# Reading an antibody interface, change by change

The target is a gamma-butyrobetaine hydroxylase-like N-terminal domain-containing protein from Chloroflexota: MGVQDVKLDSDYITILWDDGHEGIYPSRYLRGYCCCAACVEEMTGRRIVGENDVDEYVMALDWIQIGRYALQFLWSDAHDSGIYPFEVLRNLCRCDDCYSQ

The starting binder is an antibody Fv: VH: EVQLVESGGGLVQPGRSLKLSCLASGSIFSFNYMKWIRQAPGKGLEWVASIYPAVGLTYYADTVKGRFTISRDNARNTLYLQMTSLRSEDTALYYCAAVRSGSSSGGSVFWGPGTVVTVSS VL: EIVLTQSPTTMAASPGEKVTLNCLASSSVDAITWYQQKSGASPKLWIYGTSILASGVPNRFSGSGSGTSYSLAISSMEAEDVATYYCLHHDFSRGETFGAGTKLELK

In silico complex, binder last:
């Protein structure tokens, strides 16, 4: 499973997967699922920074592919430490087909 | 279809200022990331400055911090590099480059032909 | 601060030869980008994400590596491959770092 393209809009991130699926991720929603040490306490799994703690108008500014397994985003709140494995991104998809399940 | 054209280069004395422009043929908002890269005569590529035009977040190489300012004018589809306190080691061909669709390290990257800056007494 | 060391500085290859250009990072990086620059022209994106060929790049090119050691390979040298190749590390919180380049010539 791989990423063919990523499009950054102000309100959404769109990921075109190599199987032809288009994943849709509201920006604030995806930012709120960041699993880095600043956002989730590693020992307890307690979420420190969730969607409601993130600026309402947050947007992704940039992305980098990490190896063949993950994406990293730069957010407009300057947060950049979150790494999102492809499997996690596929499970978080909010497109109509994925979300209705 | 995207074109970037740099201008404003020239011959200037050390200590003086110069403002470079990079005019884009489309909306500058269509680029997630823009940058200035320079290349001294017969030398390699050197990153100078970057901007994320949507929010104005900027980064600078250590060699130019405090002397150069990257900025944009979205209404005029133009990226700028204001250079002050110029030194002979700033002599180079200055490229404007831009990334569409959000990856500064890949994807669709567009380059202008560059504008020459010569700093000499 | 990341420093990229490219080797060799200059390489010559005959048509059909395998070519390998190296990029060594001073500390571990997640990915390397490669640019091709022909004399008198602007740089062109060649490989990104370590191994992904940019649009229009011939399949004889490949990229590989991890950690501190990365390479660009050409399985069979062609005359049109004569250029200088730069490796680049992009960390969007730290800007961009270029290697000094490897000049590839036709023998």
């Amino acid at each position: 499973m791989g990423v063919q393209d990523v499009k950054l809009d102000s309100d959404y991130i769109t990921i075109l997967w190599d199987d032809g699926h288009e994943g849709i991720y509201p920006s604030r929603y995806l930012r709120g699922y960041c699993c880095c040490a600043a956002c989730v306490e590693e020992m307890t799994g307690r979420r420190i920074v969730g969607e409601n703690d993130v600026d309402e108008y947050v947007m992704a500014l940039d992305w980098i592919q990490i190896g063949r397994y993950a994406l990293q985003f730069l957010w407009s709140d300057a947060h950049d430490s979150g790494i999102y494995p492809f499997e996690v991104l596929r499970n978080l998809c909010r497109c109509d087909d994925c979300y209705s399940q | 279809e995207v074109q970037l054209v740099e201008s404003g280069g020239g011959l200037v004395q050390p200590g003086r200022s110069l403002k470079l422009s990079c005019l884009a043929s489309g909306s500058i908002f269509s680029f997630n990331y823009m940058k200035w890269i320079r290349q001294a005569p017969g030398k390699g590529l050197e990153w100078v400055a970057s901007i994320y035009p949507a929010v104005g977040l900027t980064y600078y190489a250590d060699t130019v911090k405090g002397r150069f300012t990257i900025s944009r004018d979205n209404a005029r589809n133009t990226l700028y590099l204001q250079m002050t306190s110029l030194r002979s080691e700033d002599t180079a061909l200055y490229y404007c480059a831009a990334v569409r669709s959000g990856s500064s390290s890949g994807g669709s990257v567009f380059w202008g032909p560059g504008t020459v800056v010569t700093v000499s007494s | 601060e990341i420093v990229l060391t490219q080797s060799p500085t200059t390489m010559a290859a005959s048509p059909g030869e395998k070519v390998t250009l190296n990029c060594l990072a001073s500390s571990s990086v997640d990915a390397i980008t490669w640019y091709q620059q022909k004399s008198g022209a602007s740089p062109k994106l060649w490989i990104y994400g370590t191994s992904i060929l940019a649009s229009g790049v011939p399949n004889r090119f490949s990229g590989s590596g991890s950690g501190t050691s990365y390479s660009l390979a050409i399985s069979s040298m062609e005359a049109e491959d004569v250029a200088t190749y730069y490796c680049l590390h992009h960390d969007f919180s730290r800007g961009e770092t270029f290697g000094a380049g490897t000049k590839l010539e036709l023998k």

Residues are numbered sequentially along each chain, not by an antibody convention. Every structure and outcome here is computed, and none comes from an experiment.

The site centres on the target's strand residues L61 to I64 and Q72 to L74, with D80 in a nearby loop, and mixes hydrophobic side chains with acidic ones. Heavy-chain CDR-H2 rests on L61, D62 and L74, CDR-H3 hydrogen-bonds to D62 and W63, and light-chain CDR-L3 reaches across to D80. Each candidate is compared with the template, the best design so far.

## Heavy-chain V55I and S104L

V55 packs against target L61, while S104 hydrogen-bonds to target D62 through both backbone and side chain. What happens when both become larger and more hydrophobic?

Prediction: The modelled interface holds about level, and the template stays. I55 touches target L61 and S76, but L104 only grazes W63. Heavy-chain S103 loses its bond to the W63 backbone, while light-chain H90 gains one to D62. Gains and losses may cancel.

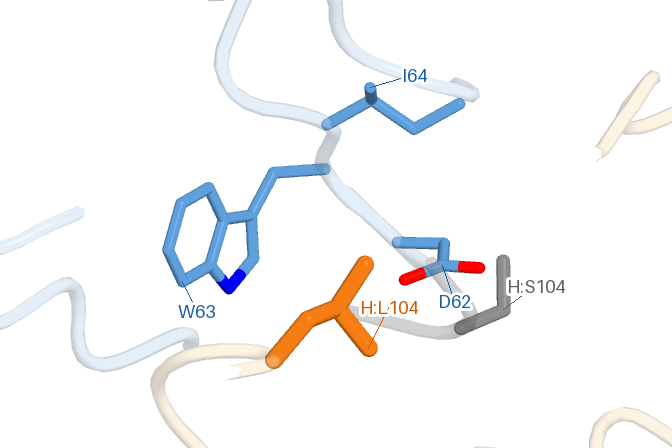
Heavy-chain S104L near target D62, W63 and I64, with the old binder overlaid on the new pose (old side chain gray, new orange, target blue). Here and below, any dashes link polar atoms that lie close in one sampled model; the text counts only contacts that most of the models share.

## Heavy-chain S105P and light-chain F92K

S105 brushes target W63 and I64. F92 packs against target D62, W63, I64, Q72, F73, L74 and D80. How do proline and lysine fare here?

Prediction: The modelled interface deteriorates, and no reliable pose emerges. Lysine might suit the nearby acids, but probably cannot replace the ring's broad packing. Proline may also constrain CDR-H3.

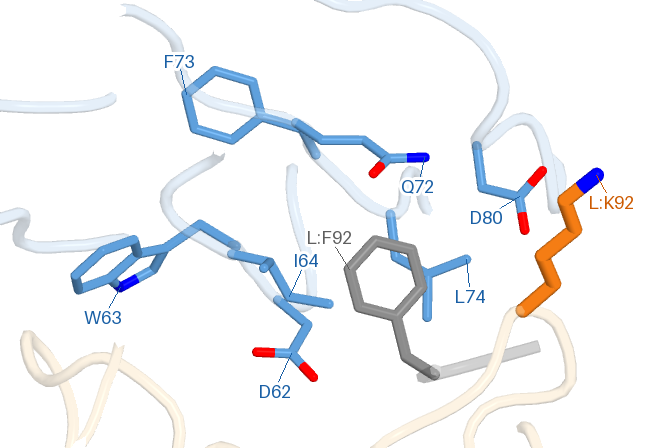
Light-chain F92K, overlaid on the template pose, among target D62, W63, I64, Q72, F73, L74 and D80.

## Heavy-chain L57K and light-chain A31Y

L57 lightly touches target L61 and L74, and A31 has no steady contact. What do a charge and a ring do at these margins?

Prediction: This candidate's modelled interface deteriorates, leaving its placement uncertain. Lysine may sit poorly beside the target's leucines, or tyrosine may lack room.

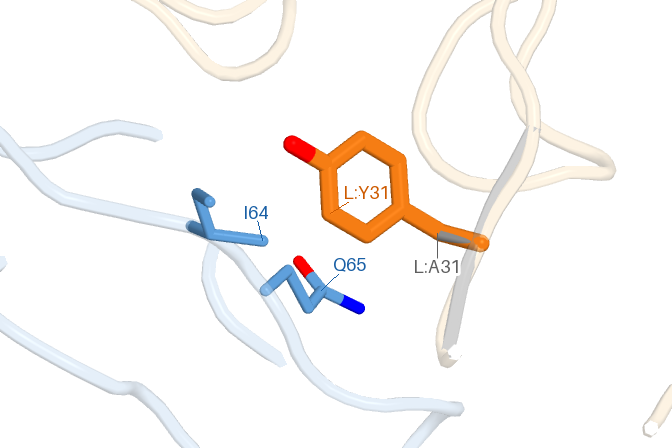
Light-chain A31Y, overlaid on the template pose, near target I64 and Q65.

## Heavy-chain F31N and G102V

F31 makes no lasting contact, while G102 shares a backbone hydrogen bond with target W63. What follows from removing a ring and giving the glycine a side chain?

Prediction: The pair makes the modelled interface deteriorate, with no dependable pose. Valine branches right beside the backbone and could hinder the approach to W63, though F31N may contribute.

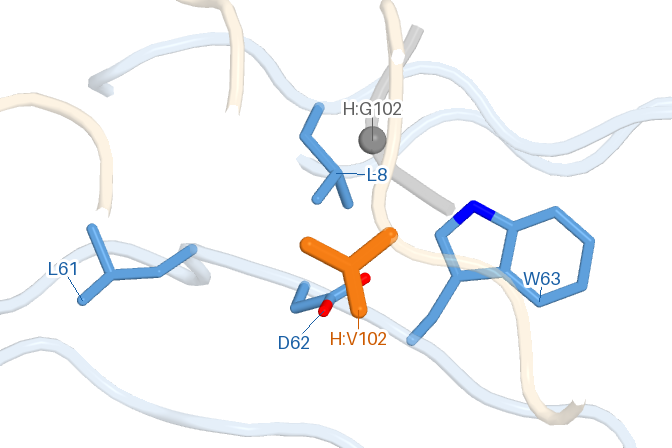
Heavy-chain G102V, overlaid on the template pose, near target L8, L61, D62 and W63.

## Heavy-chain V55F and S103Y

V55 rests on target L61. S103 packs against target W63 and bonds to its backbone. How does the site respond to aromatic rings at both positions?

Prediction: The modelled interface deteriorates, and the binder cannot be placed with confidence. Isoleucine is tolerated at 55 in the first candidate, so these rings may be too bulky at one position or both.

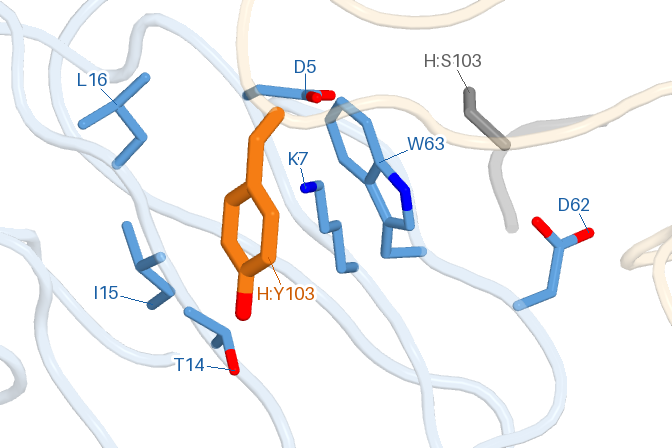
Heavy-chain S103Y, overlaid on the template pose, near target D5, K7, L16, D62 and W63.

## Heavy-chain Y52R and light-chain F92Y

Y52 packs against target L61, D62 and L74 and hydrogen-bonds to D62. F92 lies across the patch around target I64 and F73. What if one becomes arginine and the other gains a hydroxyl?

Prediction: Together they make the modelled interface deteriorate, and the pose is unresolved. Arginine could pair with D62, but may cover the leucines less well. The added hydroxyl may be hard to accommodate.

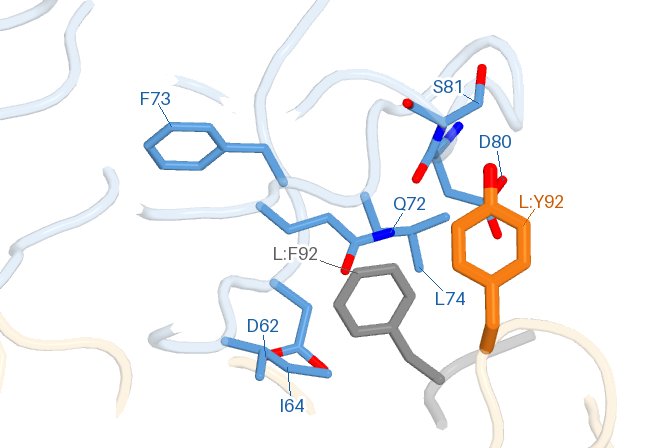
Light-chain F92Y, overlaid on the template pose, near target D62, I64, Q72, F73, L74 and D80.

## Heavy-chain Y52L and S105R

Y52 offers target L61, D62 and L74 a ring and a hydroxyl, while S105 skims target W63 and I64. How do leucine and arginine compare?

Prediction: The modelled interface deteriorates, with no trustworthy pose. Leucine's side chain cannot hydrogen-bond to D62, and arginine may crowd CDR-H3; either could be responsible.

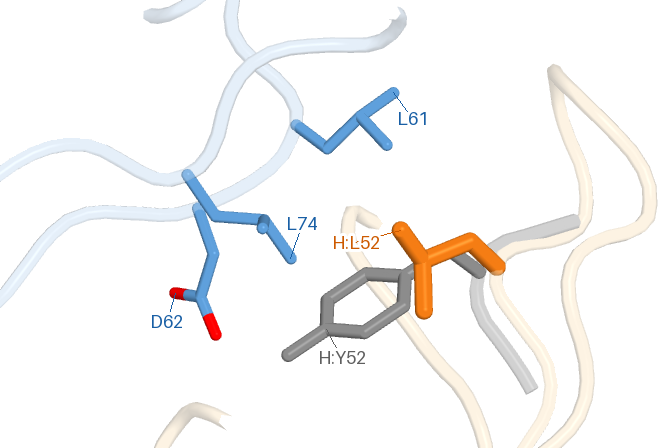
Heavy-chain Y52L, overlaid on the template pose, beside target L61, D62 and L74.

## Heavy-chain Y52F and light-chain S93L

Y52 hydrogen-bonds to target D62, and S93 to target D80. What is the effect of keeping the ring but dropping both hydroxyls?

Prediction: Without them the modelled interface deteriorates, and no firm pose appears. Aspartates at an interface generally need polar partners, which may explain the loss, although neither change is tested alone.

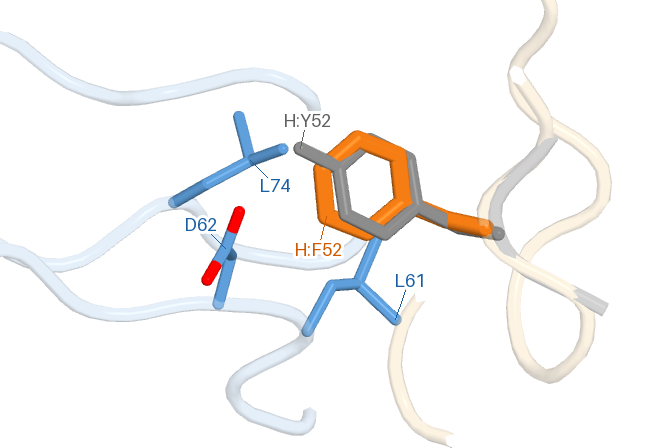
Heavy-chain Y52F, overlaid on the template pose, beside target L61, D62 and L74.

## Light-chain H90R

H90, in CDR-L3, makes only glancing contact with target D62 and I64. What does arginine do in its place?

Prediction: The modelled interface improves, and this candidate becomes the template. R90 forms a salt bridge with D62, probably because it adds both reach and a dependable positive charge. The gain belongs to this single change, and comes despite heavy-chain S103 losing its bond to the target's W63 backbone.

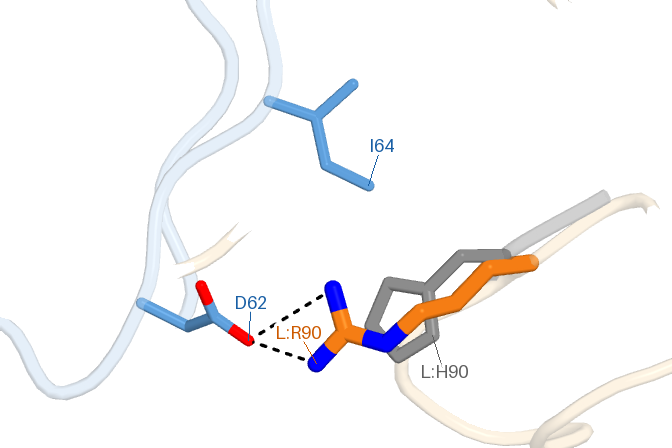
Light-chain H90R beside target D62 and I64.

## Heavy-chain R100L and light-chain R90F

R100 has no steady contact, and R90 pairs with target D62. What happens when both arginines turn hydrophobic?

Prediction: The modelled interface deteriorates sharply, with no credible pose. Phenylalanine cannot form the salt bridge, which is the likeliest cause, though R100 may help shape CDR-H3.

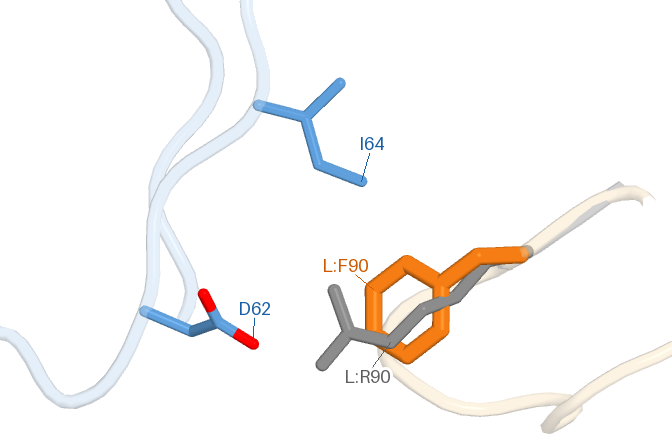
Light-chain R90F, overlaid on the template pose, beside target D62 and I64.

## Heavy-chain A54K and light-chain D91E

A54 grazes target M59, and D91 sits near the like charge of target D80. What comes of adding a lysine and lengthening the acid?

Prediction: The modelled interface improves, so both changes enter the template. K54 finds no steady partner, while E91 brushes target I64 and no longer shows the close approach to D80. Its extra length may let the charge move away.

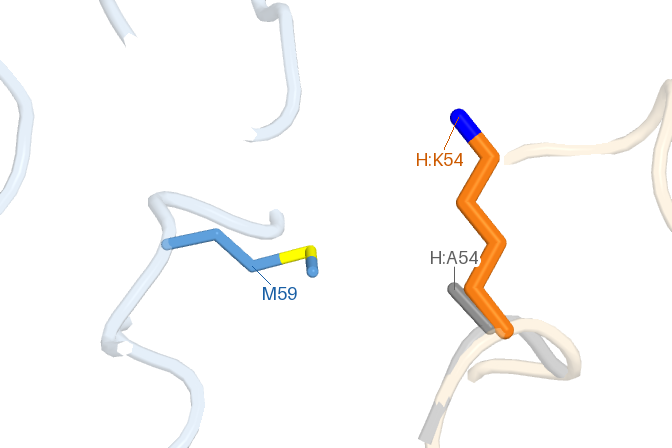
Heavy-chain A54K near target M59.

## Light-chain R94S

R94 lies in CDR-L3 without a lasting target contact. Does exchanging it for serine matter?

Prediction: The modelled interface is essentially unchanged, and the template keeps R94. Serine makes no steady contact either, suggesting that this charge contributes little.

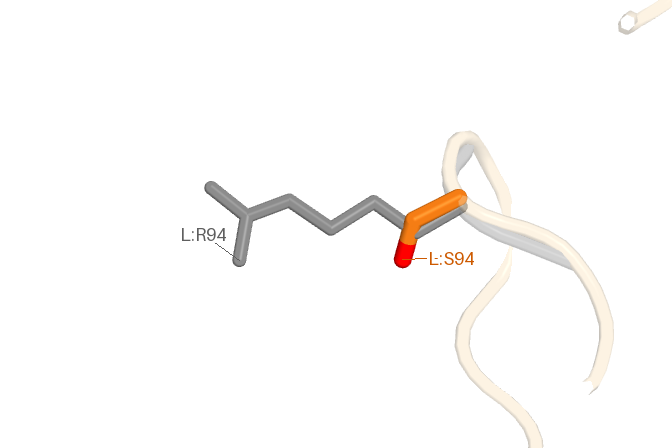
Light-chain R94S, with no target residue close enough to draw.

## Heavy-chain Y59E and G102V

Y59 lightly touches target L74 and A78, and G102 now skims target V6 and W63. How does the template take glutamate and valine?

Prediction: Here the modelled interface deteriorates severely, and no pose is convincing. Glutamate brings negative charge toward a hydrophobic edge of an acidic site. G102V again accompanies a loss, though again with a second change.

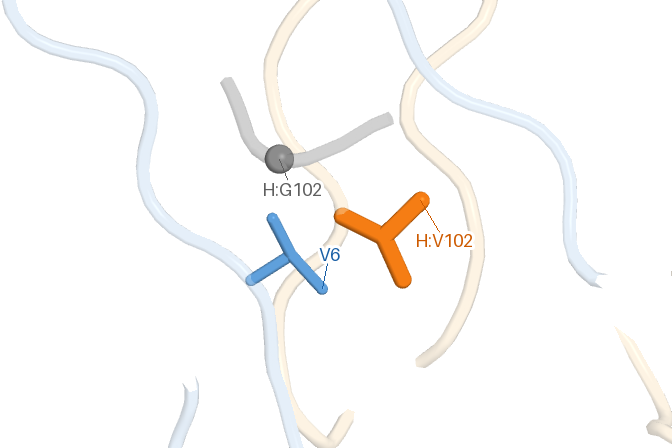
Heavy-chain G102V, overlaid on the template pose, near target V6.

## Heavy-chain Y52D and light-chain F92Y

Y52 still bonds to target D62 and covers L61 and L74, while F92 spans the neighbouring patch. What do aspartate and tyrosine bring?

Prediction: The modelled interface deteriorates greatly, without a reliable pose. Aspartate gives up the ring and probably repels D62. The share owed to F92Y is unknown.

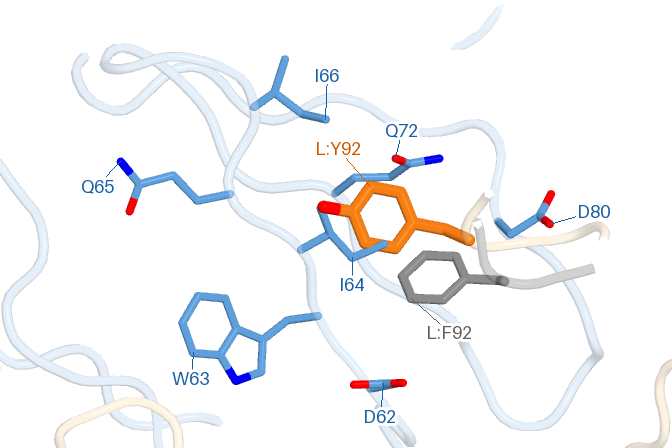
Light-chain F92Y, overlaid on the template pose, near target D62, W63, I64, Q72 and D80.

## Heavy-chain F29S and Y33R

Neither of these CDR-H1 aromatics contacts the target steadily. What happens when they become serine and arginine?

Prediction: The modelled interface improves, and both changes carry forward. R33 forms a salt bridge with target D62, while S29 stays out of steady contact. The bridge is the natural explanation, although an indirect effect of F29S remains possible.

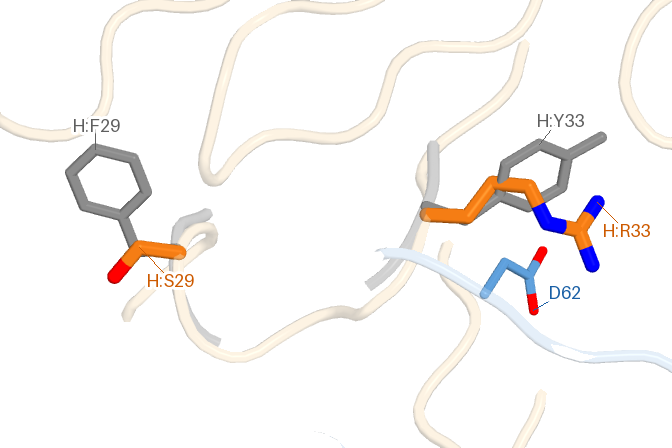
Heavy-chain Y33R and F29S, with target D62.

## Heavy-chain K54A

K54 now just reaches target L8. What does returning it to alanine do?

Prediction: The modelled interface stays much the same, so the template retains K54. A54 packs against target M59 to no clear advantage. This suggests that light-chain D91E supplies the gain when the two enter together.

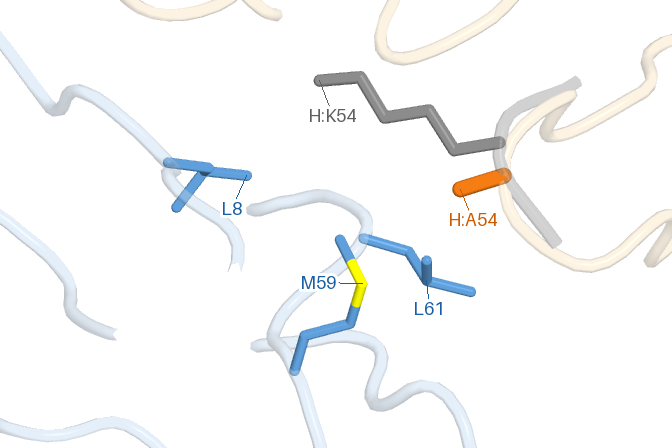
Heavy-chain K54A near target L8, M59 and L61.

## Heavy-chain G102S and G106Q

G102 brushes target D5 and V6, and G106 has no steady contact. How does CDR-H3 respond when both glycines gain polar side chains?

Prediction: The modelled interface improves, making this the new template. S102 packs against target L8 and forms a backbone hydrogen bond with W63, while Q106 has no lasting partner. Heavy-chain S103 and S104 gain bonds to target D5, and heavy-chain N32 to the target's L61 backbone. Small, unbranched serine may fit where valine seems not to, but either change could reshape the loop.

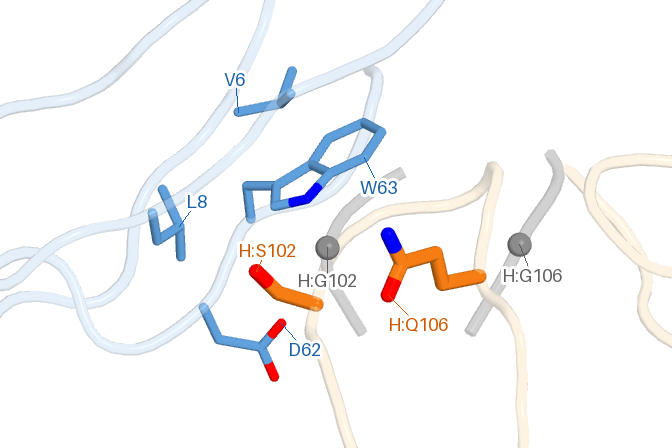
Heavy-chain G102S and G106Q near target V6, L8, D62 and W63, with the old binder overlaid on the new pose.

## The final design

This last template is the best overall: VH: EVQLVESGGGLVQPGRSLKLSCLASGSISSFNRMKWIRQAPGKGLEWVASIYPKVGLTYYADTVKGRFTISRDNARNTLYLQMTSLRSEDTALYYCAAVRSSSSSQGSVFWGPGTVVTVSS VL: EIVLTQSPTTMAASPGEKVTLNCLASSSVDAITWYQQKSGASPKLWIYGTSILASGVPNRFSGSGSGTSYSLAISSMEAEDVATYYCLHREFSRGETFGAGTKLELK

It carries heavy-chain F29S, Y33R, A54K, G102S and G106Q, and light-chain H90R and D91E. Its modelled interface is confidently placed and greatly improved over the start.

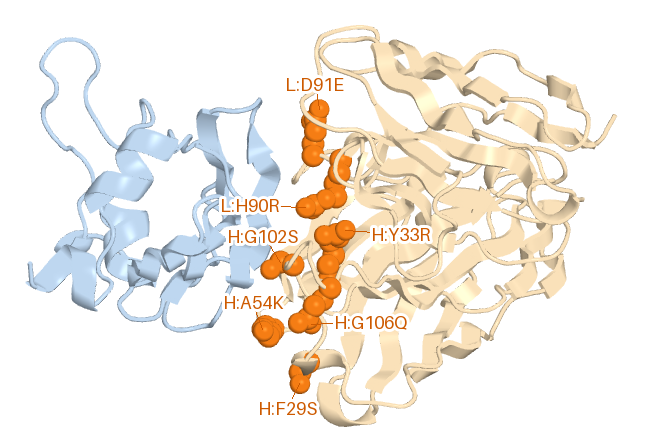
The final complex, with the target pale blue, the binder pale orange and the changed side chains as orange spheres.

## What this target wants

The predictions favor positive and hydrogen-bonding partners around target D62: arginines at light-chain 90 and heavy-chain 33, and tyrosine at heavy-chain 52. R90, the only gain tested alone, also packs on target I64 and bonds to the W63 backbone in the final model.

They favor hydrophobic cover beside those charges. Light-chain F92 spans the patch around target W63, I64, F73 and L74, while heavy-chain Y52, V55, L57 and Y59 share the surface of L61, L74 and A78. Every candidate replacing Y52 or F92 fares worse, though always with a second change.

In CDR-H3 they favor small polar residues, with heavy-chain serines 102 to 105 engaging target D5, L8 and W63. At the rim, heavy-chain N32 bonds to the target's L61 backbone, and light-chain D30 packs on I66 and bonds to the G67 backbone. Heavy-chain 54 and light-chain 94 appear tolerant.

On this mostly paired evidence, the predictions favor avoiding acids at heavy-chain 52 and 59, a short acid facing target D80, valine at heavy-chain 102, large rings at heavy-chain 55 and 103, and changes that strip D62 of its partners.